# Reading a nanobody's interface with a DUF3253 protein

The target is the DUF3253 domain-containing protein from Bradyrhizobium.

Target sequence: MTNETPGEAPTFDSTLRWDEVELPSPIAESDLDDVLFSVMQPQWRKTAMILVKADERCRERSWPIGLAVLAARVQALAEAGRIDHQGELRYWRFSEVRLKP

Starting nanobody, numbered sequentially rather than by an antibody scheme: EVQLVESGGGLVQAGGSLRLSCAASGFTVSDYIMYWYRQAPGKQRVVVASIYGPDDIDYSNSVKGRFTISRDNAKNTVYLQMNSLKPEDTAVYYCARADLSIDGFSLHWGQGTQVTVSS

Folding the sequences together gives this model.
Amino acid sequence: MTNETPGEAPTFDSTLRWDEVELPSPIAESDLDDVLFSVMQPQWRKTAMILVKADERCRERSWPIGLAVLAARVQALAEAGRIDHQGELRYWRFSEVRLKP
Amino acid sequence: EVQLVESGGGLVQAGGSLRLSCAASGFTVSDYIMYWYRQAPGKQRVVVASIYGPDDIDYSNSVKGRFTISRDNAKNTVYLQMNSLKPEDTAVYYCARADLSIDGFSLHWGQGTQVTVSS
């Protein structure tokens, strides 16, 4: 069961997995991680906010990286234990992430 | 239908304060990431501040410590309190709602309100 409000459709729902992603050259996985960490904080932030801020950073750099790719990377970072998360990450308005202490 | 109506702009002396309001209809502001952008003469629109949830607020570096974004959910209204105004804050200020999808986000814009800061 999702944590979404009854009667409201999910706003963001991505099934893209990180192992399905091929980053365009010359963008490395570590470059994307640097962007994601730069928009996270030790305090909890909504996943939707993280993704929007990361998308803004990618656009500033003219990187063709969309929200689905960013979400897949956030999921991978959480599964690897590199960031903290709470709630179901695929529901961006109803989940949160933070930098590990 | 989605509407965003900004108000509160005007002419103010440097060092002064203004409070901008963005009255929203057709949606609930607390459900969305809400923005203030500004566009100075001859420049692109740039982000000033954003708000999502009670504690998820960001500011551009140029306004940190001087501007405060806030929301009143009962009035479905977003505010921008602007203190210690400088001539470089002169711009048209726009309220915007972020619509997010897998392919990116788009913004629903208000009509804008002019802020002019004289020296």

Every structure and binding effect described here is computed, not measured.

## CDR2 and the target's helical face

Problem: Does D56W, in the binder's CDR2, sacrifice binding strength?

Solution: Yes, predicted strength falls below that of the starting design, our baseline. Binder D56 forms a salt bridge with target R45 and rests against target M49. With tryptophan, the nanobody cannot be placed reliably on the target, plausibly because a bulky, neutral ring cannot pair with arginine as a carboxylate does. We keep D56.

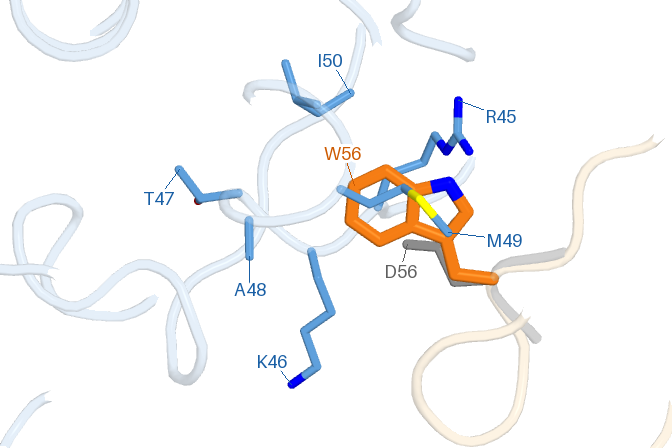
D56W is laid onto the baseline's pose near target R45, K46 and M49, with the old side chain gray, the new one orange and target residues blue. Dashes in these pictures mark polar contacts in a single prediction; the text counts only contacts that most of the models share.

Problem: How does I33T/L100D compare with the baseline in affinity?

Solution: It is predicted to fall short. Binder I33, in CDR1, lies against target A48, M49 and V52, while binder L100, in CDR3, meets target V52 and L67. The mutant has no dependable pose. A hydroxyl and a charge probably suit this nonpolar patch poorly, though we cannot divide the blame between them. Neither is kept.

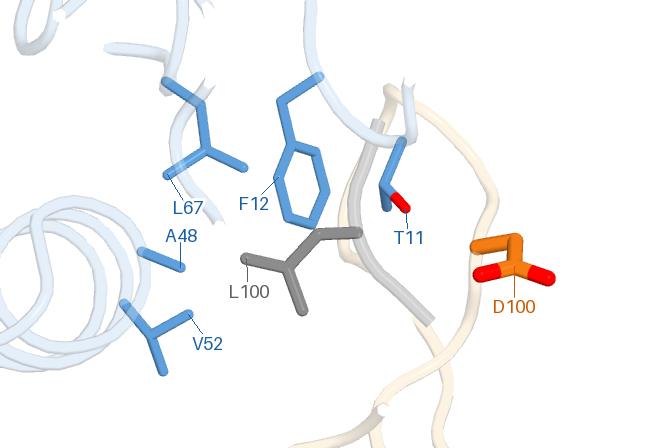
L100D is overlaid on the baseline's pose beside target A48, V52 and L67.

Problem: Briefly, what does D58T do to binding?

Solution: It impairs predicted binding. Binder D58, in CDR2, makes salt bridges to target R45 and K53 and also leans on that lysine. The mutant's placement is uncertain, but neutral threonine cannot form such ion pairs, which may explain the loss. D58 stays.

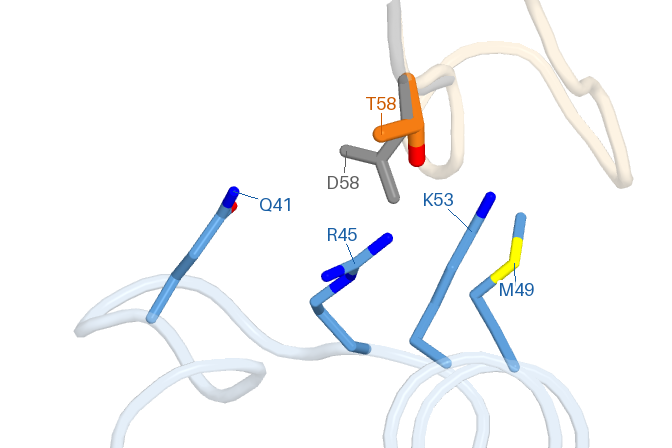
D58T is shown on the baseline's pose with target R45, M49 and K53.

## The rim and the basic patch

Problem: Does I102Y, in CDR3, cost any binding strength?

Solution: No, computed strength is about the same. Binder I102 touches target A68. Tyrosine keeps that contact and reaches target F12, while binder D31 picks up target A9. The added contacts bring no evident advantage, so the baseline keeps I102.

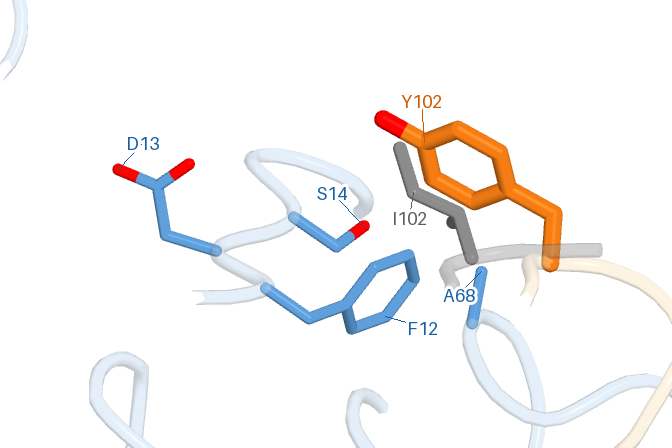
I102Y appears with target F12, D13, S14 and A68.

Problem: Where does D31L/I51W stand against the baseline in affinity?

Solution: It stands lower in the prediction. Binder D31, in CDR1, makes a backbone hydrogen bond to target R93 but sits near the like charge of target E8. Binder I51, in CDR2, only grazes target M49. Removing a repulsion sounds helpful, yet no trustworthy pose emerges. An exposed leucine or a crowded tryptophan could be responsible, and both are dropped.

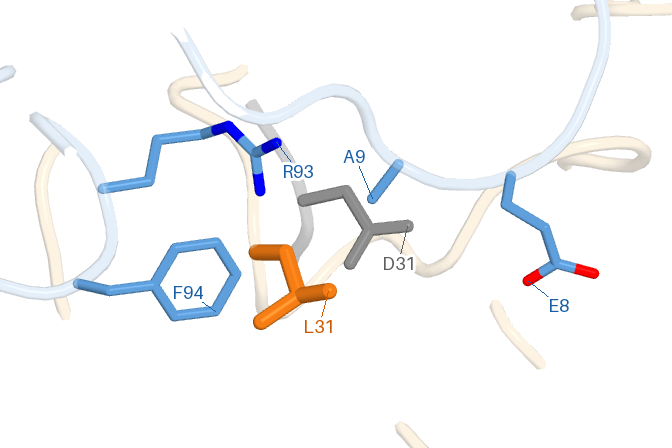
D31L is drawn with target E8, A9, R93 and F94.

Problem: In short, how does D56Y affect binding?

Solution: It weakens modelled binding. Binder D56 again gives up the charge that pairs with target R45, and the mutant cannot be positioned with confidence. Tyrosine and tryptophan together suggest that this spot beside target M49 prefers a small acid to a large ring, although they do not separate charge from size. The baseline is unchanged.

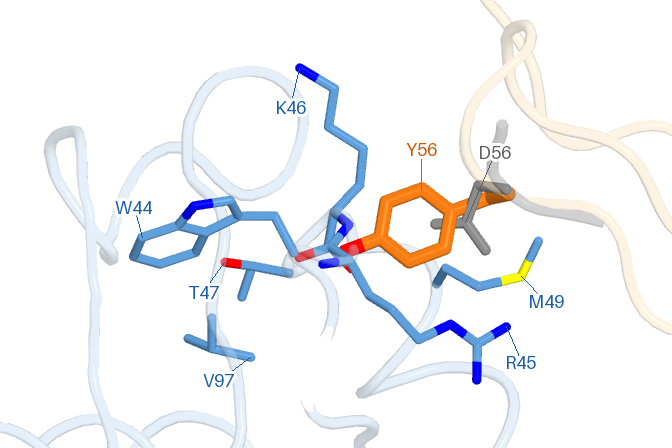
D56Y is laid onto the baseline's pose near target W44, R45, K46 and M49.

## CDR3 and the surface around target V52

Problem: Does F105V, in CDR3, sacrifice binding strength?

Solution: No, predicted strength improves. Binder F105 rests on target V52 alone, whereas valine contacts target V52, D55 and L67. Binder Y35 also settles against target V52. The compact, branched side chain may let the nanobody sit closer to the helices than the ring allows. F105V joins the baseline.

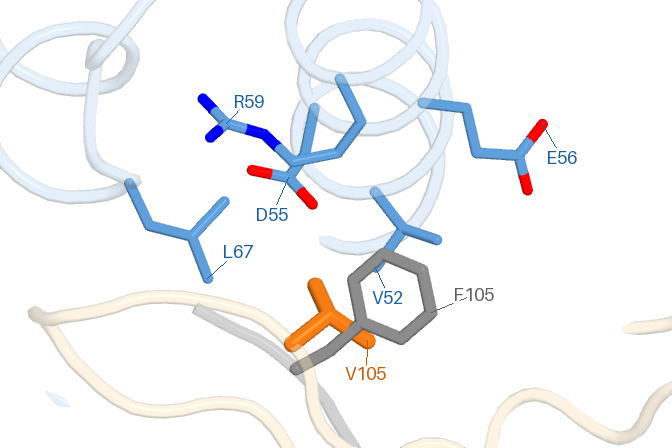
F105V is shown among target V52, D55, E56 and L67.

Problem: How does D31F/D56Y measure up to this baseline in affinity?

Solution: It is predicted to fall far short. In this baseline, binder D31 has both a backbone hydrogen bond and a salt bridge to target R93. Binder D56 pairs with target R45, lies against target R45 and M49, and hydrogen bonds to the backbone of target K46. The mutant loses both acids and has no reliable pose. D56Y is unfavorable alone in the starting design, but the share of D31F is unknown. We keep neither.

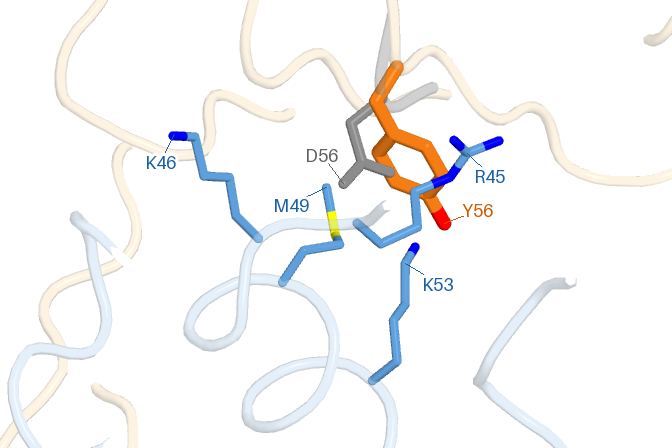
D56Y appears beside target R45, K46, M49 and K53.

Problem: Briefly, what does L100Y mean for binding?

Solution: It makes little predicted difference. Binder L100 now nestles among target A48, V52, L67 and W92, and tyrosine keeps all but L67. Binder I102 gains target S14, but binder D31 loses its backbone bond to target R93, and binder I33 and Y35 lose their packing on target A48 and V52, respectively. The patch seems to tolerate a ring without rewarding it, so L100 remains.

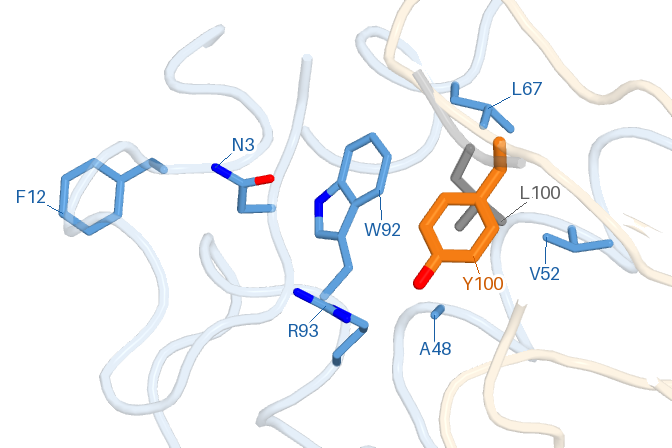
L100Y is drawn with target A48, V52, L67 and W92.

Problem: Does Y35A/V105S give up binding strength?

Solution: Yes, computed strength drops sharply. Binder Y35, in CDR1, lies against target V52 and E56 and hydrogen bonds to that glutamate, while binder V105 covers target V52, D55 and L67. The mutant's pose is unresolved. Alanine lacks the ring and hydroxyl, and serine offers little nonpolar surface, so either could loosen the hold on the helices. Both are set aside.

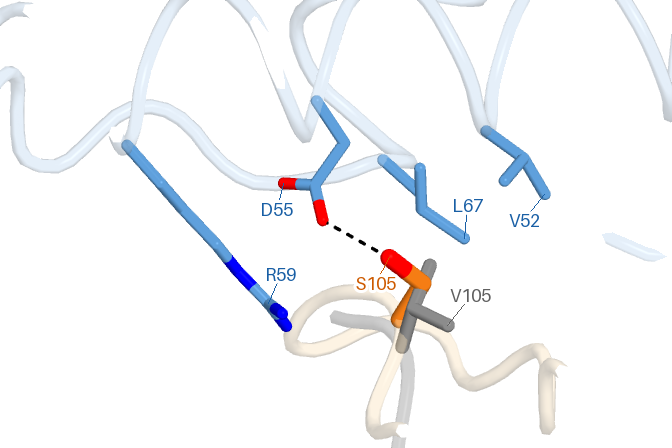
V105S is shown with target V52, D55, R59 and L67.

## CDR2 and its charged neighbors

Problem: How does the affinity of D58R compare with the baseline's?

Solution: It is expected to be weaker. Binder D58 bridges target R45 and K53. With arginine the pose shifts, and the new side chain pairs with target E56 and E60 while pressing against the like-charged target R57. Some packing is gained elsewhere, but binder D31 loses both links to target R93, and binder I33 leaves target A48. Taken with D58T, this suggests that the negative charge matters here. We retain D58.

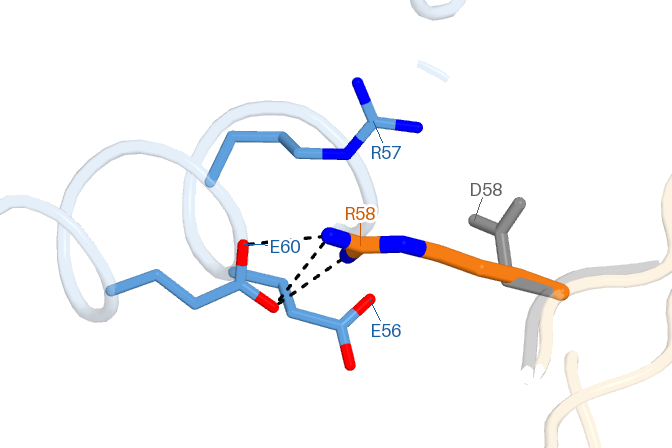
D58R is shown near target E56, R57 and E60, with the old binder laid onto the new pose.

Problem: What does Y52L, in CDR2, do to binding?

Solution: It improves predicted binding. Binder Y52 contacts target K46, A48 and M49. Leucine keeps only target K46 and M49, and binder D31 loses its salt bridge to target R93. The contacts do not explain the gain, though an aliphatic group may fit those long, flexible side chains more comfortably. Y52L is carried forward.

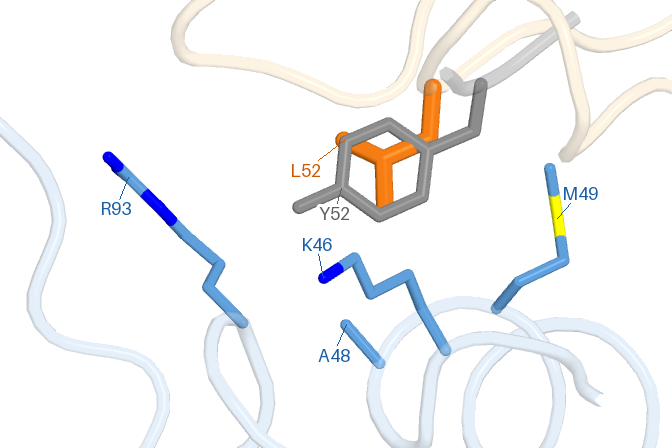
Y52L appears with target K46, A48, M49 and R93.

Problem: Does I51F/G104F sacrifice binding strength?

Solution: Yes, and the predicted loss is large. Binder residue 51 only brushes target M49, before and after. Binder G104, in CDR3, skims target D55 and L67, whereas phenylalanine rests on target G66. Meanwhile binder D56 loses its salt bridge to target R45 and its packing on target M49, and binder V105 gains contact with target V52 as binder Y35 loses it. Added bulk at either site may disturb contacts some way off. Neither replacement is kept.

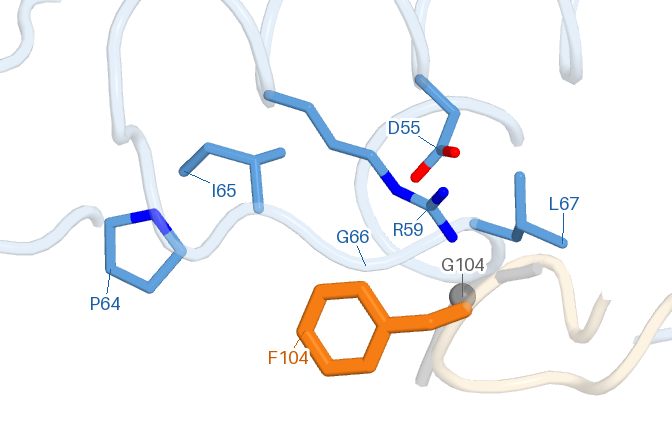
G104F is drawn beside target D55, G66 and L67.

Problem: How does L52I/G53K fare against the baseline in affinity?

Solution: It is predicted to outperform it. Binder I52 touches target K46 and M49, just as leucine does. Binder G53 has no lasting contact, but lysine there forms a salt bridge with E96 on a target strand. Binder Y32 also gains target R93, while binder Y35 and V105 lose target V52 and D55, respectively. The new ion pair is a tempting explanation, but neither replacement is tested alone. Both enter the baseline.

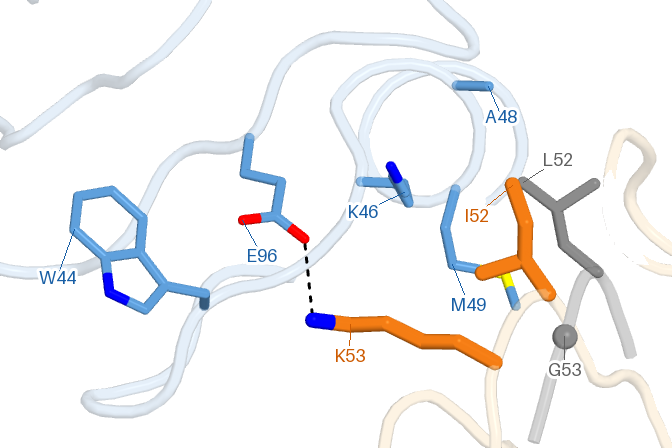
L52I/G53K is shown with target K46, M49 and E96.

## CDR1 and CDR3 around target W92 and R93

Problem: Briefly, how does D31Q/I102P affect binding?

Solution: It strengthens computed binding. Binder Q31 preserves the backbone hydrogen bond that aspartate makes to target R93. Binder I102 lies against target S14 and A68, whereas P102 makes backbone-to-backbone hydrogen bonds with target L67 and A68. Proline has no amide hydrogen, so its carbonyl must be the acceptor, and its ring may hold CDR3 in a suitable shape. The credit belongs to the pair, and we keep both.

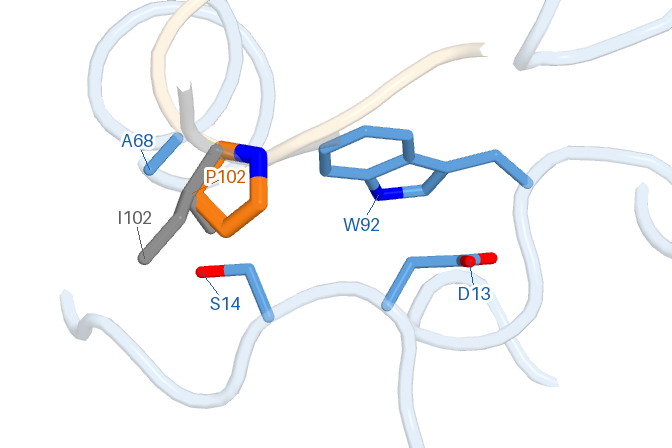
I102P appears with target D13, S14, A68 and W92.

Problem: Does Q31W cost binding strength?

Solution: No, predicted strength is roughly preserved. Binder W31 keeps glutamine's backbone bond to target R93 and adds contact with target E4. A bond made through the backbone may depend little on the side chain, and the extra contact brings no clear benefit. Q31 stays.

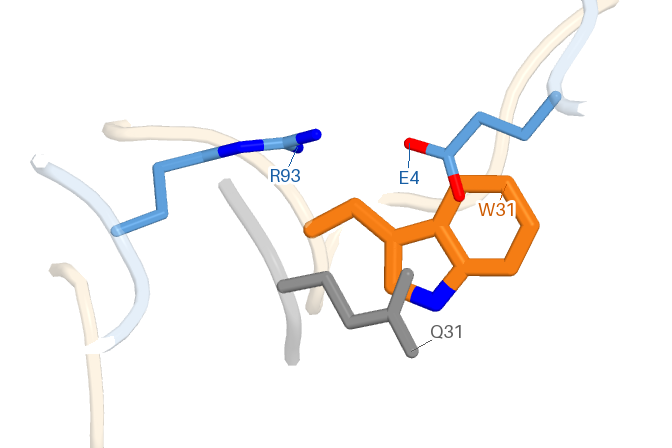
Q31W is drawn with target E4 and R93.

Problem: How does L100R compare with the baseline in affinity?

Solution: It falls far short in the prediction. Binder L100 sits among target A48, V52, L67 and W92, and with arginine no convincing pose is found. Burying a charge there is probably costly, which agrees with the tolerance for tyrosine and with the loss in the mutant containing L100D. We keep leucine.

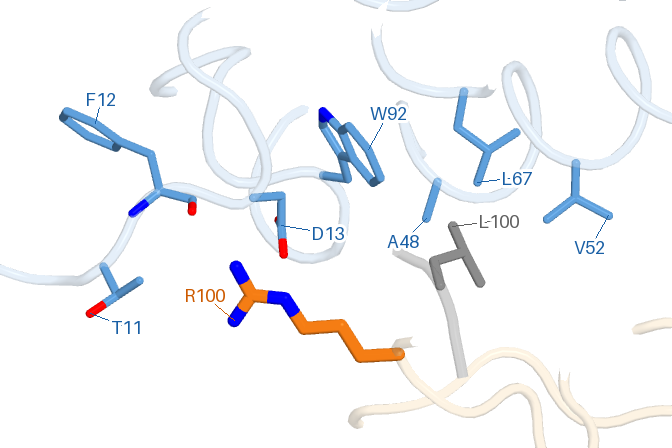
L100R is laid onto the baseline's pose among target A48, V52, L67 and W92.

## The interface as a whole

The best design of the series carries D31Q/Y52I/G53K/I102P/F105V. It is predicted to bind far better than the start, and its interface is modelled with confidence.

Its sequence: EVQLVESGGGLVQAGGSLRLSCAASGFTVSQYIMYWYRQAPGKQRVVVASIIKPDDIDYSNSVKGRFTISRDNAKNTVYLQMNSLKPEDTAVYYCARADLSPDGVSLHWGQGTQVTVSS

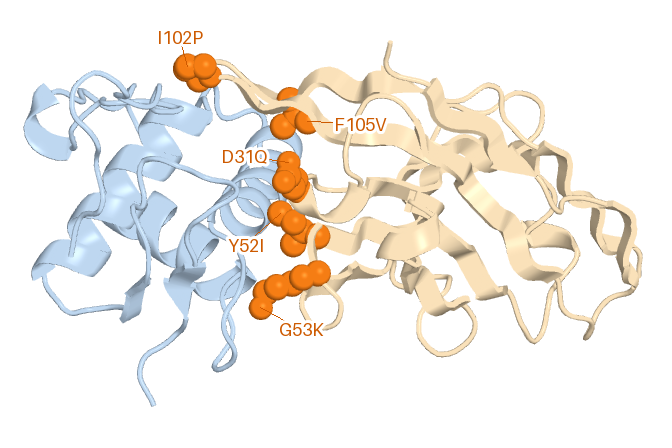
The whole final complex is shown with the target pale blue, the binder pale orange and the side chains that differ from the start as orange spheres.

What, then, does this target want? The predictions favor a nonpolar center, with binder I33 and L100 covering the patch formed by target A48, M49, V52, L67 and W92. Beside it they prefer modest aliphatic side chains to rings: valine at binder position 105, and leucine or isoleucine at 52.

Around that center they favor complementary polar groups. Binder D56 and D58 meet the positive charges of target R45 and K53, while binder Y35 and S50 hydrogen bond to target E56 and K53, respectively. A lysine at binder position 53 reaches target E96, and a proline at 102 meets the backbone of target L67 and A68, though each is supported only as part of a pair. Binder position 31 keeps its backbone bond to target R93 with aspartate, glutamine or tryptophan.

The predictions argue against removing either CDR2 acid, placing a charge at binder position 100, trimming binder Y35 and V105 together, or adding rings at binder positions 51 and 104 together. Extra contacts at the rim, on their own, earn little.